# Side-chain substitutions in a minibinder against PyrR

The target is the bifunctional protein PyrR from Thermotogota, and the sequence used may represent one domain of it.

Target sequence: MNLKNLHTIIEPEQFRKILKRMYFELMEKLKDSEDFAVVGIQRGGVYLADRLKKIAFENGFELPTGKVDITFYRDDTFYRLEQPHVKETQIDFDVTGKTIILCDDVIFTGRTVRAAIDEIFDYGRPKRIILVTFIDRGHRELPIQPDVCGKTVPTRMKEQIVVHFKEENGTDRVEIGVME

Starting minibinder, 76 residues: NEALIERIENLRNYIYVAKKRIAHYQKRIAELESRDQSEDDKESIARLRRRLAFMQEVLADLKQQLRETIRALAAQ

Computed backbone of the complex, before any changes:
């Protein structure tokens, strides 16, 4: 994947302010009596989930955290080895009866989210699932919308959004580029 | 050939993860079948059996690709 004409659309300070706002918006949607867990979609969703977990811990909440990889269950194929590596799905808790906070860094067509929701049911029957995404780039093909969204950034089909987390890329920022 | 070696490594990673998922499905099915089954349990078992069958097909295909890639490397 070659991205050209990359430029920053969210700087580190704004990025962190958005994360904090997303956390409090999420907390308003959660009832104190609900049993919660966080599940990040590999890879970017995991970094978002970890950031929300960290903020929750600083505010006195400890949340079970899991990861899901949807590589084997993409809509478009049986599978195609499109990724050099597949990550493990890792959900070491019972999802039955829980409210699952499902995290992804960028929502596009909704097909990745559909696959992730489907895979969560391999681990039990959650009470409900709340979708949290950092960027909504538009171009939905399914009736799927985040319950909490960091920022809506409408893109052209050839444009891609890259979310950089400090833990992976050294800085918190969002870039947009054109795919060739 | 370095490209073939990298492909072998990628295939082994995929096989490892597929085997882990198969084990999860088998364990979960056994748990549900070992108790009095609600209608939800019956639906979950049916779903897990479809997921298991699919992943077993994926694993078989990955193993075939690995064998072919190893043979290609040995012919180098």
């Amino acid at each position: 994947m070659n991205l050209k004409n990359l430029h920053t659309i969210i700087e580190p300070e704004q990025f962190r302010k958005i994360l904090k706002r997303m956390y409090f918006e999420l907390m308003e949607k959660l009832k104190d009596s609900e049993d919660f867990a966080v599940v990040g979609i590999q890879r970017g969703g995991v970094y978002l989930a970890d950031r929300l977990k960290k903020i929750a811990f600083e505010n006195g909440f400890e949340l079970p955290t899991g990861k899901v990889d949807i590589t084997f269950y993409r809509d478009d194929t049986f599978y195609r080895l499109e990724q050099p590596h597949v990550k493990e799905t890792q959900i070491d808790f019972d999802v039955t009866g829980k409210t699952i906070i499902l995290c992804d860094d960028v929502i596009f067509t909704g097909r990745t989210v559909r696959a992730a929701i489907d895979e969560i049911f391999d681990y039990g029957r959650p009470k409900r699932i709340i979708l949290v995404t950092f960027i909504d780039r538009g171009h939905r093909e399914l009736p799927i919308q985040p319950d909490v969204c960091g920022k809506t950034v409408p893109t052209r089909m050839k444009e891609q959004i890259v979310v950089h987390f400090k833990e992976e890329n050294g800085t918190d920022r969002v870039e947009i580029g054109v795919m060739e | 050939n370095e490209a073939l070696i990298e492909r072998i490594e990628n295939l082994r990673n995929y096989i490892y993860v597929a085997k882990k998922r198969i084990a999860h499905y088998q364990k979960r099915i056994a748990e549900l079948e070992s108790r009095d089954q609600s209608e939800d349990d019956k639906e979950s078992i049916a779903r897990l059996r479809r997921r298991l069958a699919f992943m077993q097909e994926v694993l078989a295909d990955l193993k075939q690709q690995l064998r072919e890639t190893i043979r290609a490397l040995a012919a180098q």

The target site combines an aromatic patch (F72, Y73, F78, Y79), a loop running from L81 to T89, and a largely charged stretch from D118 to R125. Two binder helices face it. Residues cited with numbers of 69 or above are the target's, and all others are the binder's.

All structures, and all judgments of whether binding rises, falls or holds, are computed rather than measured. Each variant is built on and compared with the incumbent, the best design so far.

## 1. H24M/F54V

Binder H24 hydrogen-bonds to the backbone of target D122 and rests against Y123, while F54 contacts Y73 and F78. Per the model, H24M/F54V probably does not alter affinity, and the starting design stays. M24 keeps only the Y123 contact and V54 just grazes Y73, suggesting that neither original ring is essential.

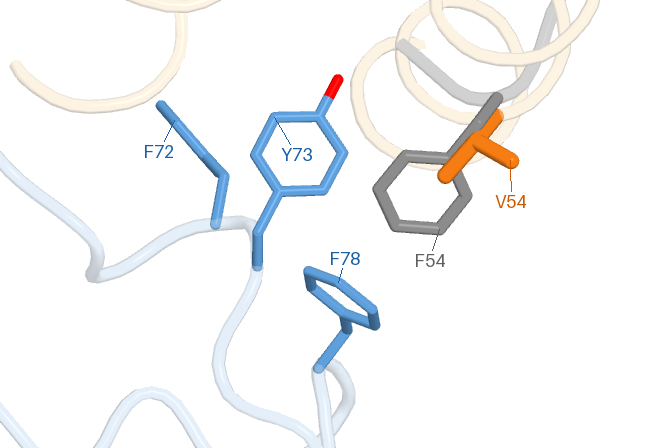
F54V near target F72, Y73 and F78, with the old side chain gray, the new one orange and target residues blue. These views use one predicted model apiece and draw its polar contacts as dashes; the text counts only contacts that most of the models share.

## 2. A18L

Binder A18, in helix 1, lightly brushes target F72. With A18L, predicted affinity slips, and the substitution is dropped. Leucine packs against F72, but N10 loses P84 and Y14 loses L81 and Q83. In this background, the added bulk may shift the helix off the loop.

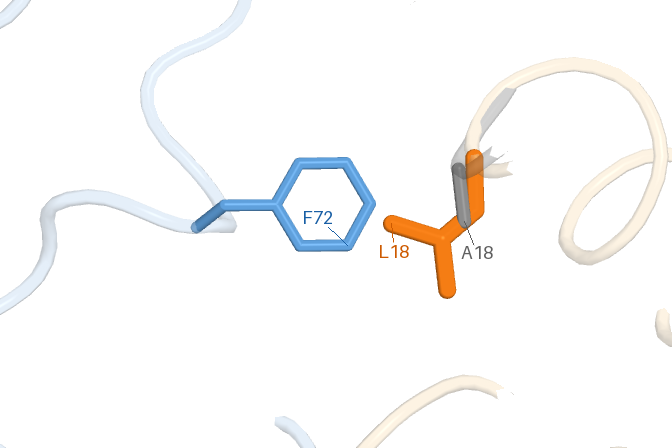
A18L beside target F72.

## 3. R7K

Binder R7 makes marginal contact with target L81. The R7K variant is predicted to bind about as well as the incumbent, which stays. Lysine finds no steady partner, and there was probably little to lose.

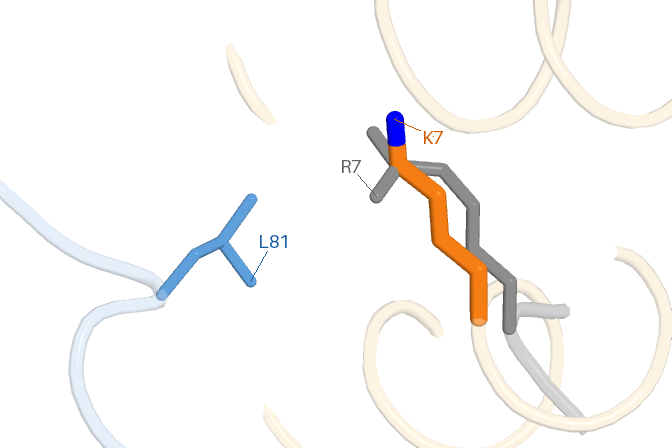
R7K beside target L81.

## 4. Y14A

Binder Y14 contacts target T71, F72, L81, H85 and V86 and hydrogen-bonds to the Q83 backbone. Y14A strengthens modelled binding and becomes the incumbent. Alanine retains only V86, but A3 and R7 gain hydrogen bonds to Q83 and L81, respectively, and E6 meets Q83. Removing the ring plausibly lets the start of helix 1 settle against the loop.

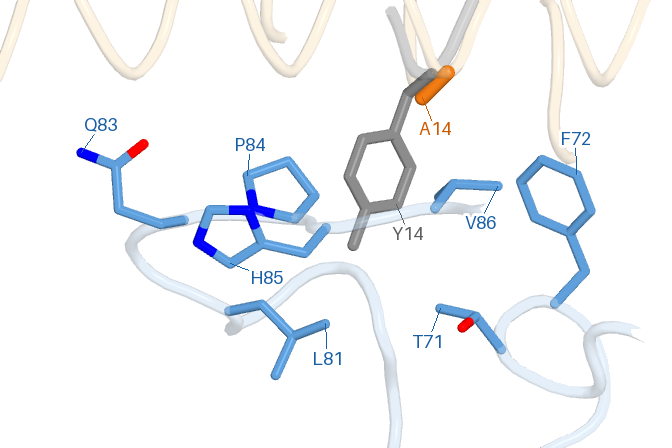
Y14A among target F72, L81, Q83, H85 and V86.

## 5. N13I/M55W

Binder N13 hydrogen-bonds to the target V86 backbone, and M55, in helix 2, lies against F72 and Y73. N13I/M55W gives a large loss in computed affinity and is discarded. I13 cannot form the hydrogen bond. W55 adds one to Y73, but V17 and A18 lose F72. Tryptophan may crowd the aromatic patch, although neither substitution is isolated.

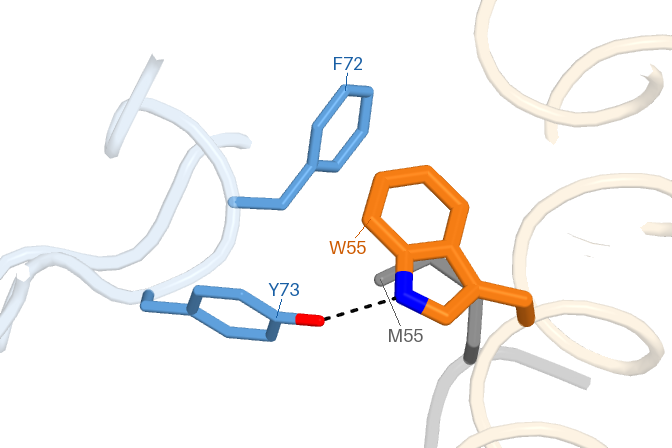
M55W beside target F72 and Y73.

## 6. R7Q/H24R

Binder R7 now hydrogen-bonds to the target L81 and E82 backbones and to Q83, while H24 engages D122 and Y123. Per the model, R7Q/H24R probably lowers affinity, so the incumbent stays. R24 trades the D122 hydrogen bond for one to Y123. Q7 scarcely reaches E82, and A3, E6 and N10 lose their Q83 interactions, so a loosened hold on the loop may contribute.

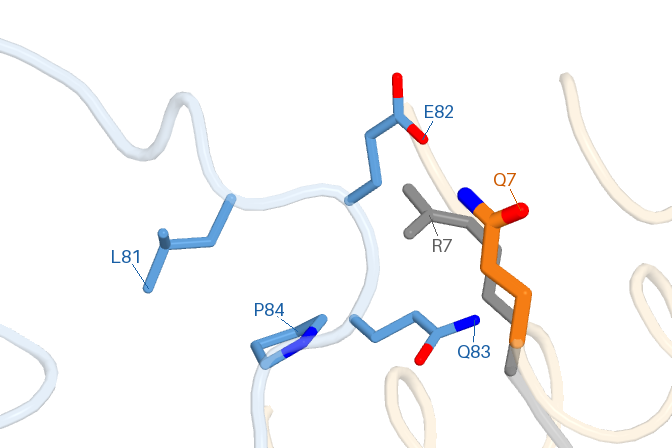
R7Q near target L81, E82 and Q83.

## 7. R21K/M55F

Binder R21 hydrogen-bonds to target T89 and the D69 backbone, contacts F72 and forms a salt bridge with E119. M55 touches F72 and Y73. With R21K/M55F, predicted affinity falls, and the pair is dropped. K21 keeps F72 and E119 but neither hydrogen bond. F55 keeps its partners, while A18 loses F72 and F54 loses Y73. Either the missing bonds or the disturbed packing could be responsible.

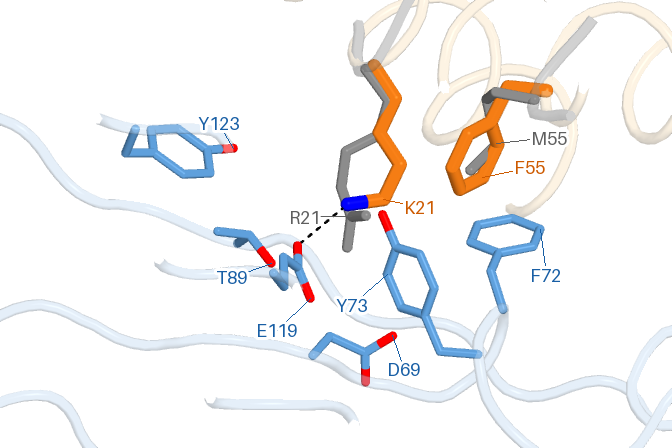
R21K/M55F near target D69, F72, Y73, T89 and E119.

## 8. R21H/R51L

Binder R21 links target D69, F72, T89 and E119, while R51 contacts Y73 and pairs with D122. The R21H/R51L variant is predicted to bind less avidly than the incumbent and is set aside. H21 engages only F72 and Y73, and L51 hardly reaches the target. Removing positive charge opposite E119 and D122 is a likely cost.

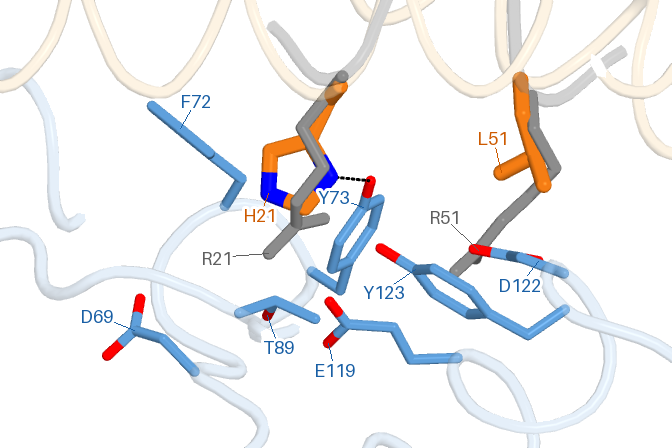
R21H/R51L near target F72, Y73, E119 and D122.

## 9. E6A

Binder E6 rests against target Q83. E6A leaves modelled binding about the same and is not kept. Alanine only skims Q83, suggesting that this contact contributes little.

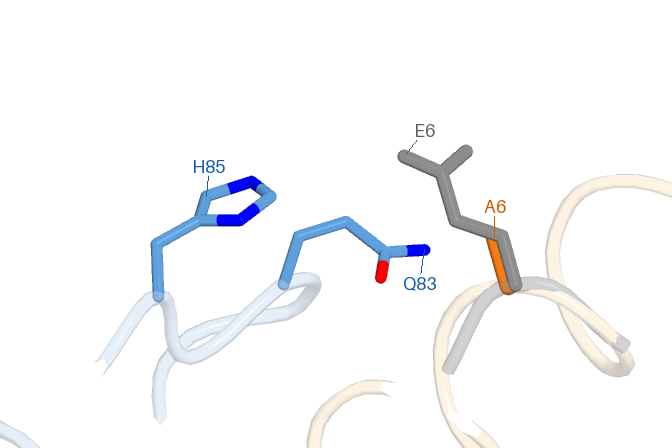
E6A near target Q83 and H85.

## 10. N10S/D61I

Binder N10 hydrogen-bonds to target Q83 and touches P84, while D61 lies against Y79. N10S/D61I yields essentially no change in computed affinity, and the incumbent stays. Both replacements preserve those interactions, which may explain the tolerance.

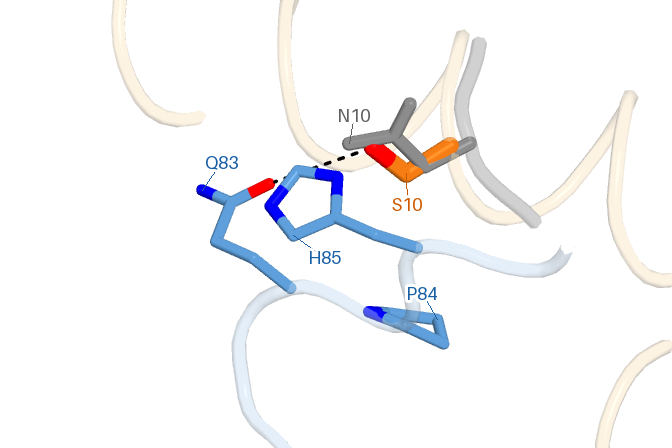
N10S near target Q83, P84 and H85.

## 11. E6K/Y16F

Binder E6 contacts target Q83, and Y16 grazes E88. Per the model, E6K/Y16F probably does not alter affinity, and it is not adopted. Both contacts persist, so neither the charge at position 6 nor the Y16 hydroxyl appears important.

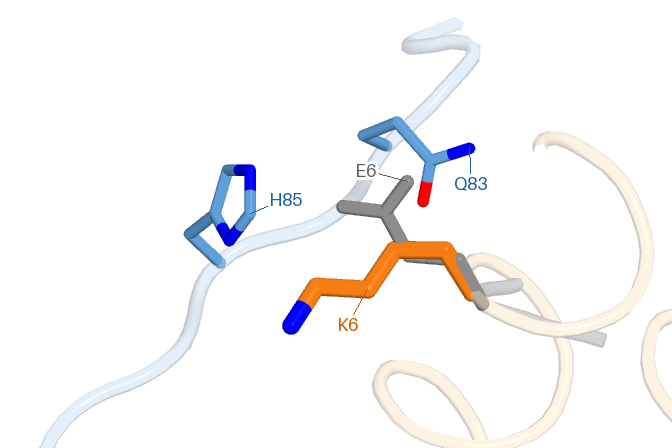
E6K near target Q83 and H85.

## 12. N13V

Binder N13 hydrogen-bonds to the target V86 backbone. With N13V, predicted affinity is preserved, and the incumbent stays. Valine gives up the bond at no evident cost. This casts suspicion on M55W in variant 5, though isoleucine at position 13 may behave differently from valine.

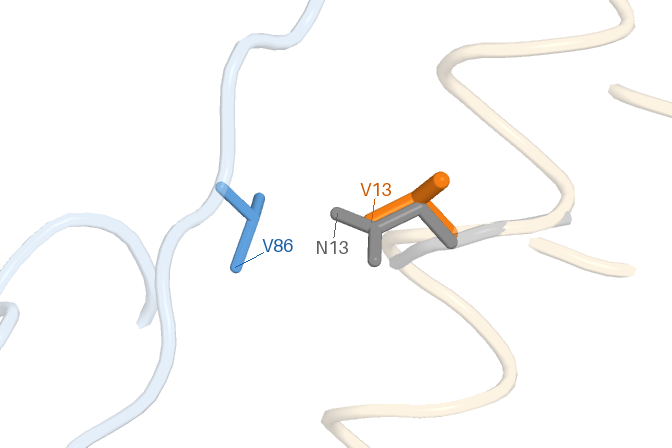
N13V beside target V86.

## 13. H24Y/Y25R

Binder H24 engages target D122 and Y123, and Y25 hydrogen-bonds to Y73 and D122. The H24Y/Y25R variant is expected to bind less avidly than the incumbent and is dropped. Y24 retains only Y123, R25 gains salt bridges with E119 and D122, and D61 loses Y79. The contacts do not clearly explain the decline.

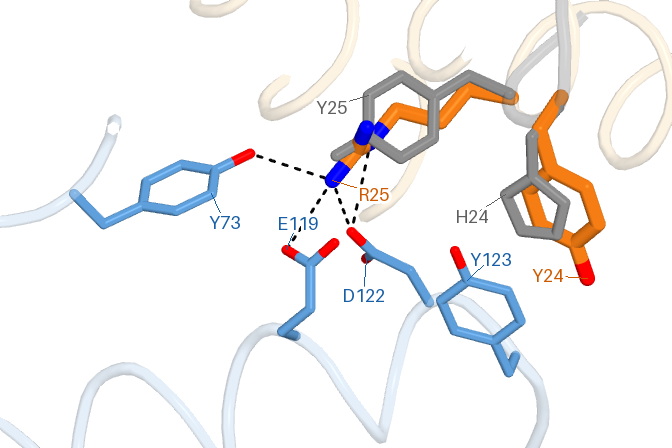
H24Y/Y25R near target Y73, E119, D122 and Y123.

## 14. A18L/R21K

Binder A18 now sits against target F72, and R21 engages D69, F72, T89 and E119. A18L/R21K tightens modelled binding and becomes the incumbent. L18 contacts F72, and K21 keeps every partner except D69. Y25 gains Y123, although V17 loses F72 and both H24 and Y25 lose hydrogen bonds to D122.

Each substitution appeared earlier in an unfavorable variant, so context seems to matter. The smaller A14, the slimmer K21 or both may leave room for leucine, and lysine now reaches T89, as it did not alongside F55.

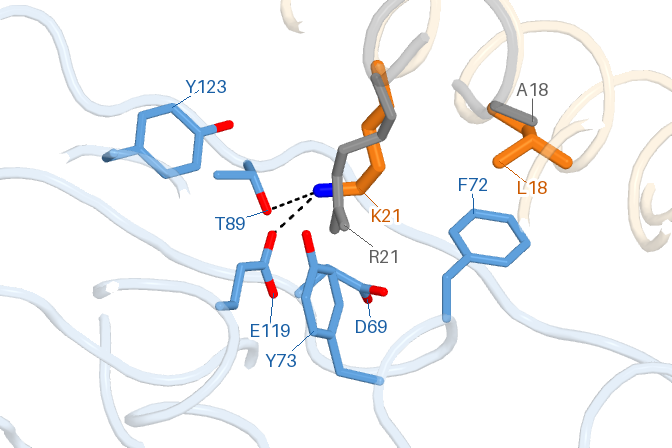
A18L/R21K near target D69, F72, T89 and E119.

## 15. A3T

Binder A3 hydrogen-bonds through its backbone to target Q83. A3T brings no appreciable change in computed affinity and is not kept. The bond persists, presumably because it needs no particular side chain.

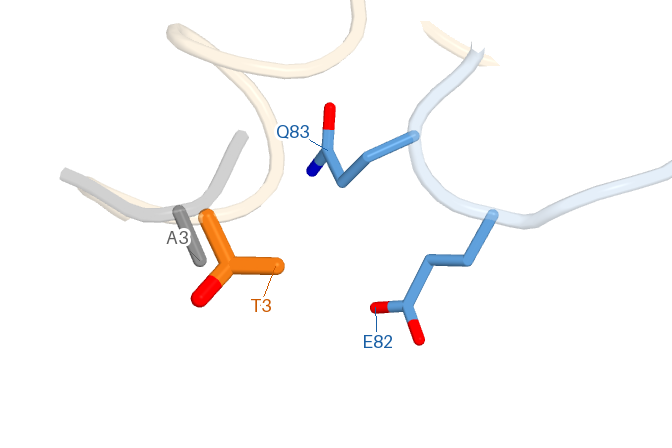
A3T near target E82 and Q83.

## 16. E6Y/Y16N

Binder E6 touches target Q83, while Y16 only brushes E88. Per the model, E6Y/Y16N probably leaves affinity unchanged, and the incumbent stays. Y6 reaches both Q83 and H85, and N16 has no stable partner. Both positions again appear peripheral.

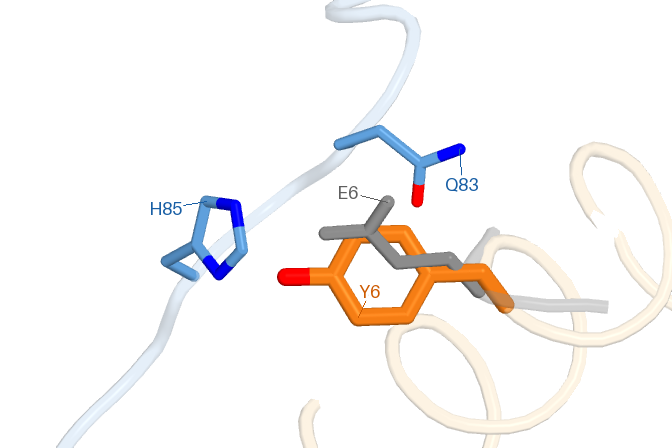
E6Y near target Q83 and H85.

## 17. V17L/S44D

Binder V17 contacts target V86, while S44, in helix 2, has no steady partner. With V17L/S44D, predicted affinity climbs, and the pair is kept. The longer L17 spans V86, K87 and E88, and D44 forms a salt bridge with R125. Broader packing, charge pairing or both may account for the gain.

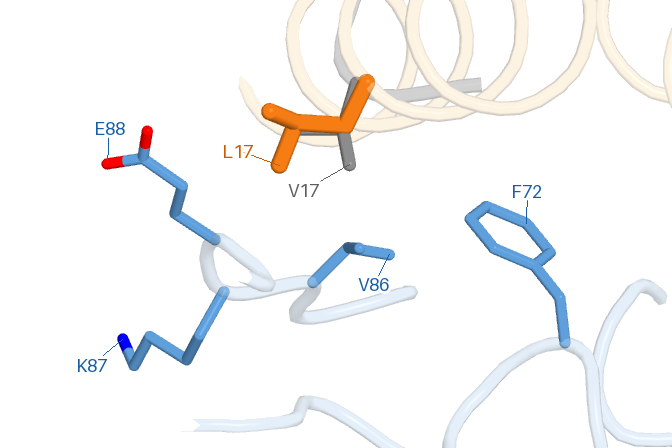
V17L near target F72, V86, K87 and E88.

## Final design and target preferences

The best design carries Y14A/V17L/A18L/R21K/S44D. It is predicted to bind far better than the start, with a confidently modelled interface.

Final sequence: NEALIERIENLRNAIYLLKKKIAHYQKRIAELESRDQSEDDKEDIARLRRRLAFMQEVLADLKQQLRETIRALAAQ

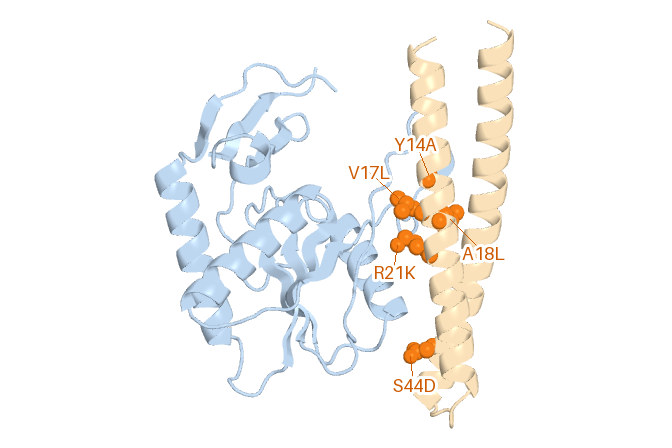
The final complex, with the target pale blue, the binder pale orange and side chains that differ from the start as orange spheres.

Along the target loop, the predictions favor a small residue at binder position 14, with R7 and N10 supplying hydrogen bonds and leucine at 17 covering V86 to E88. At the aromatic patch, they favor flexible or aliphatic side chains: M55, V58 and L18, the last in the company of A14 and K21. Y25 adds a hydrogen bond to Y73.

At the charged stretch, the favored design is complementary. Binder K21, R47 and R51 meet target D118, E119 and D122, while binder D40, E43 and D44 pair with R125.

Binder positions 3, 6, 10, 16, 54 and 61 tolerate the replacements tried. The predictions disfavor tyrosine at 14, particularly with L18. They also disfavor the paired substitutions that put an aromatic ring at 55, strip the charges from 21 and 51, or introduce R7Q/H24R or H24Y/Y25R. Throughout, a side chain's own contacts appear to be a poorer guide than how well it lets the rest of the binder fit.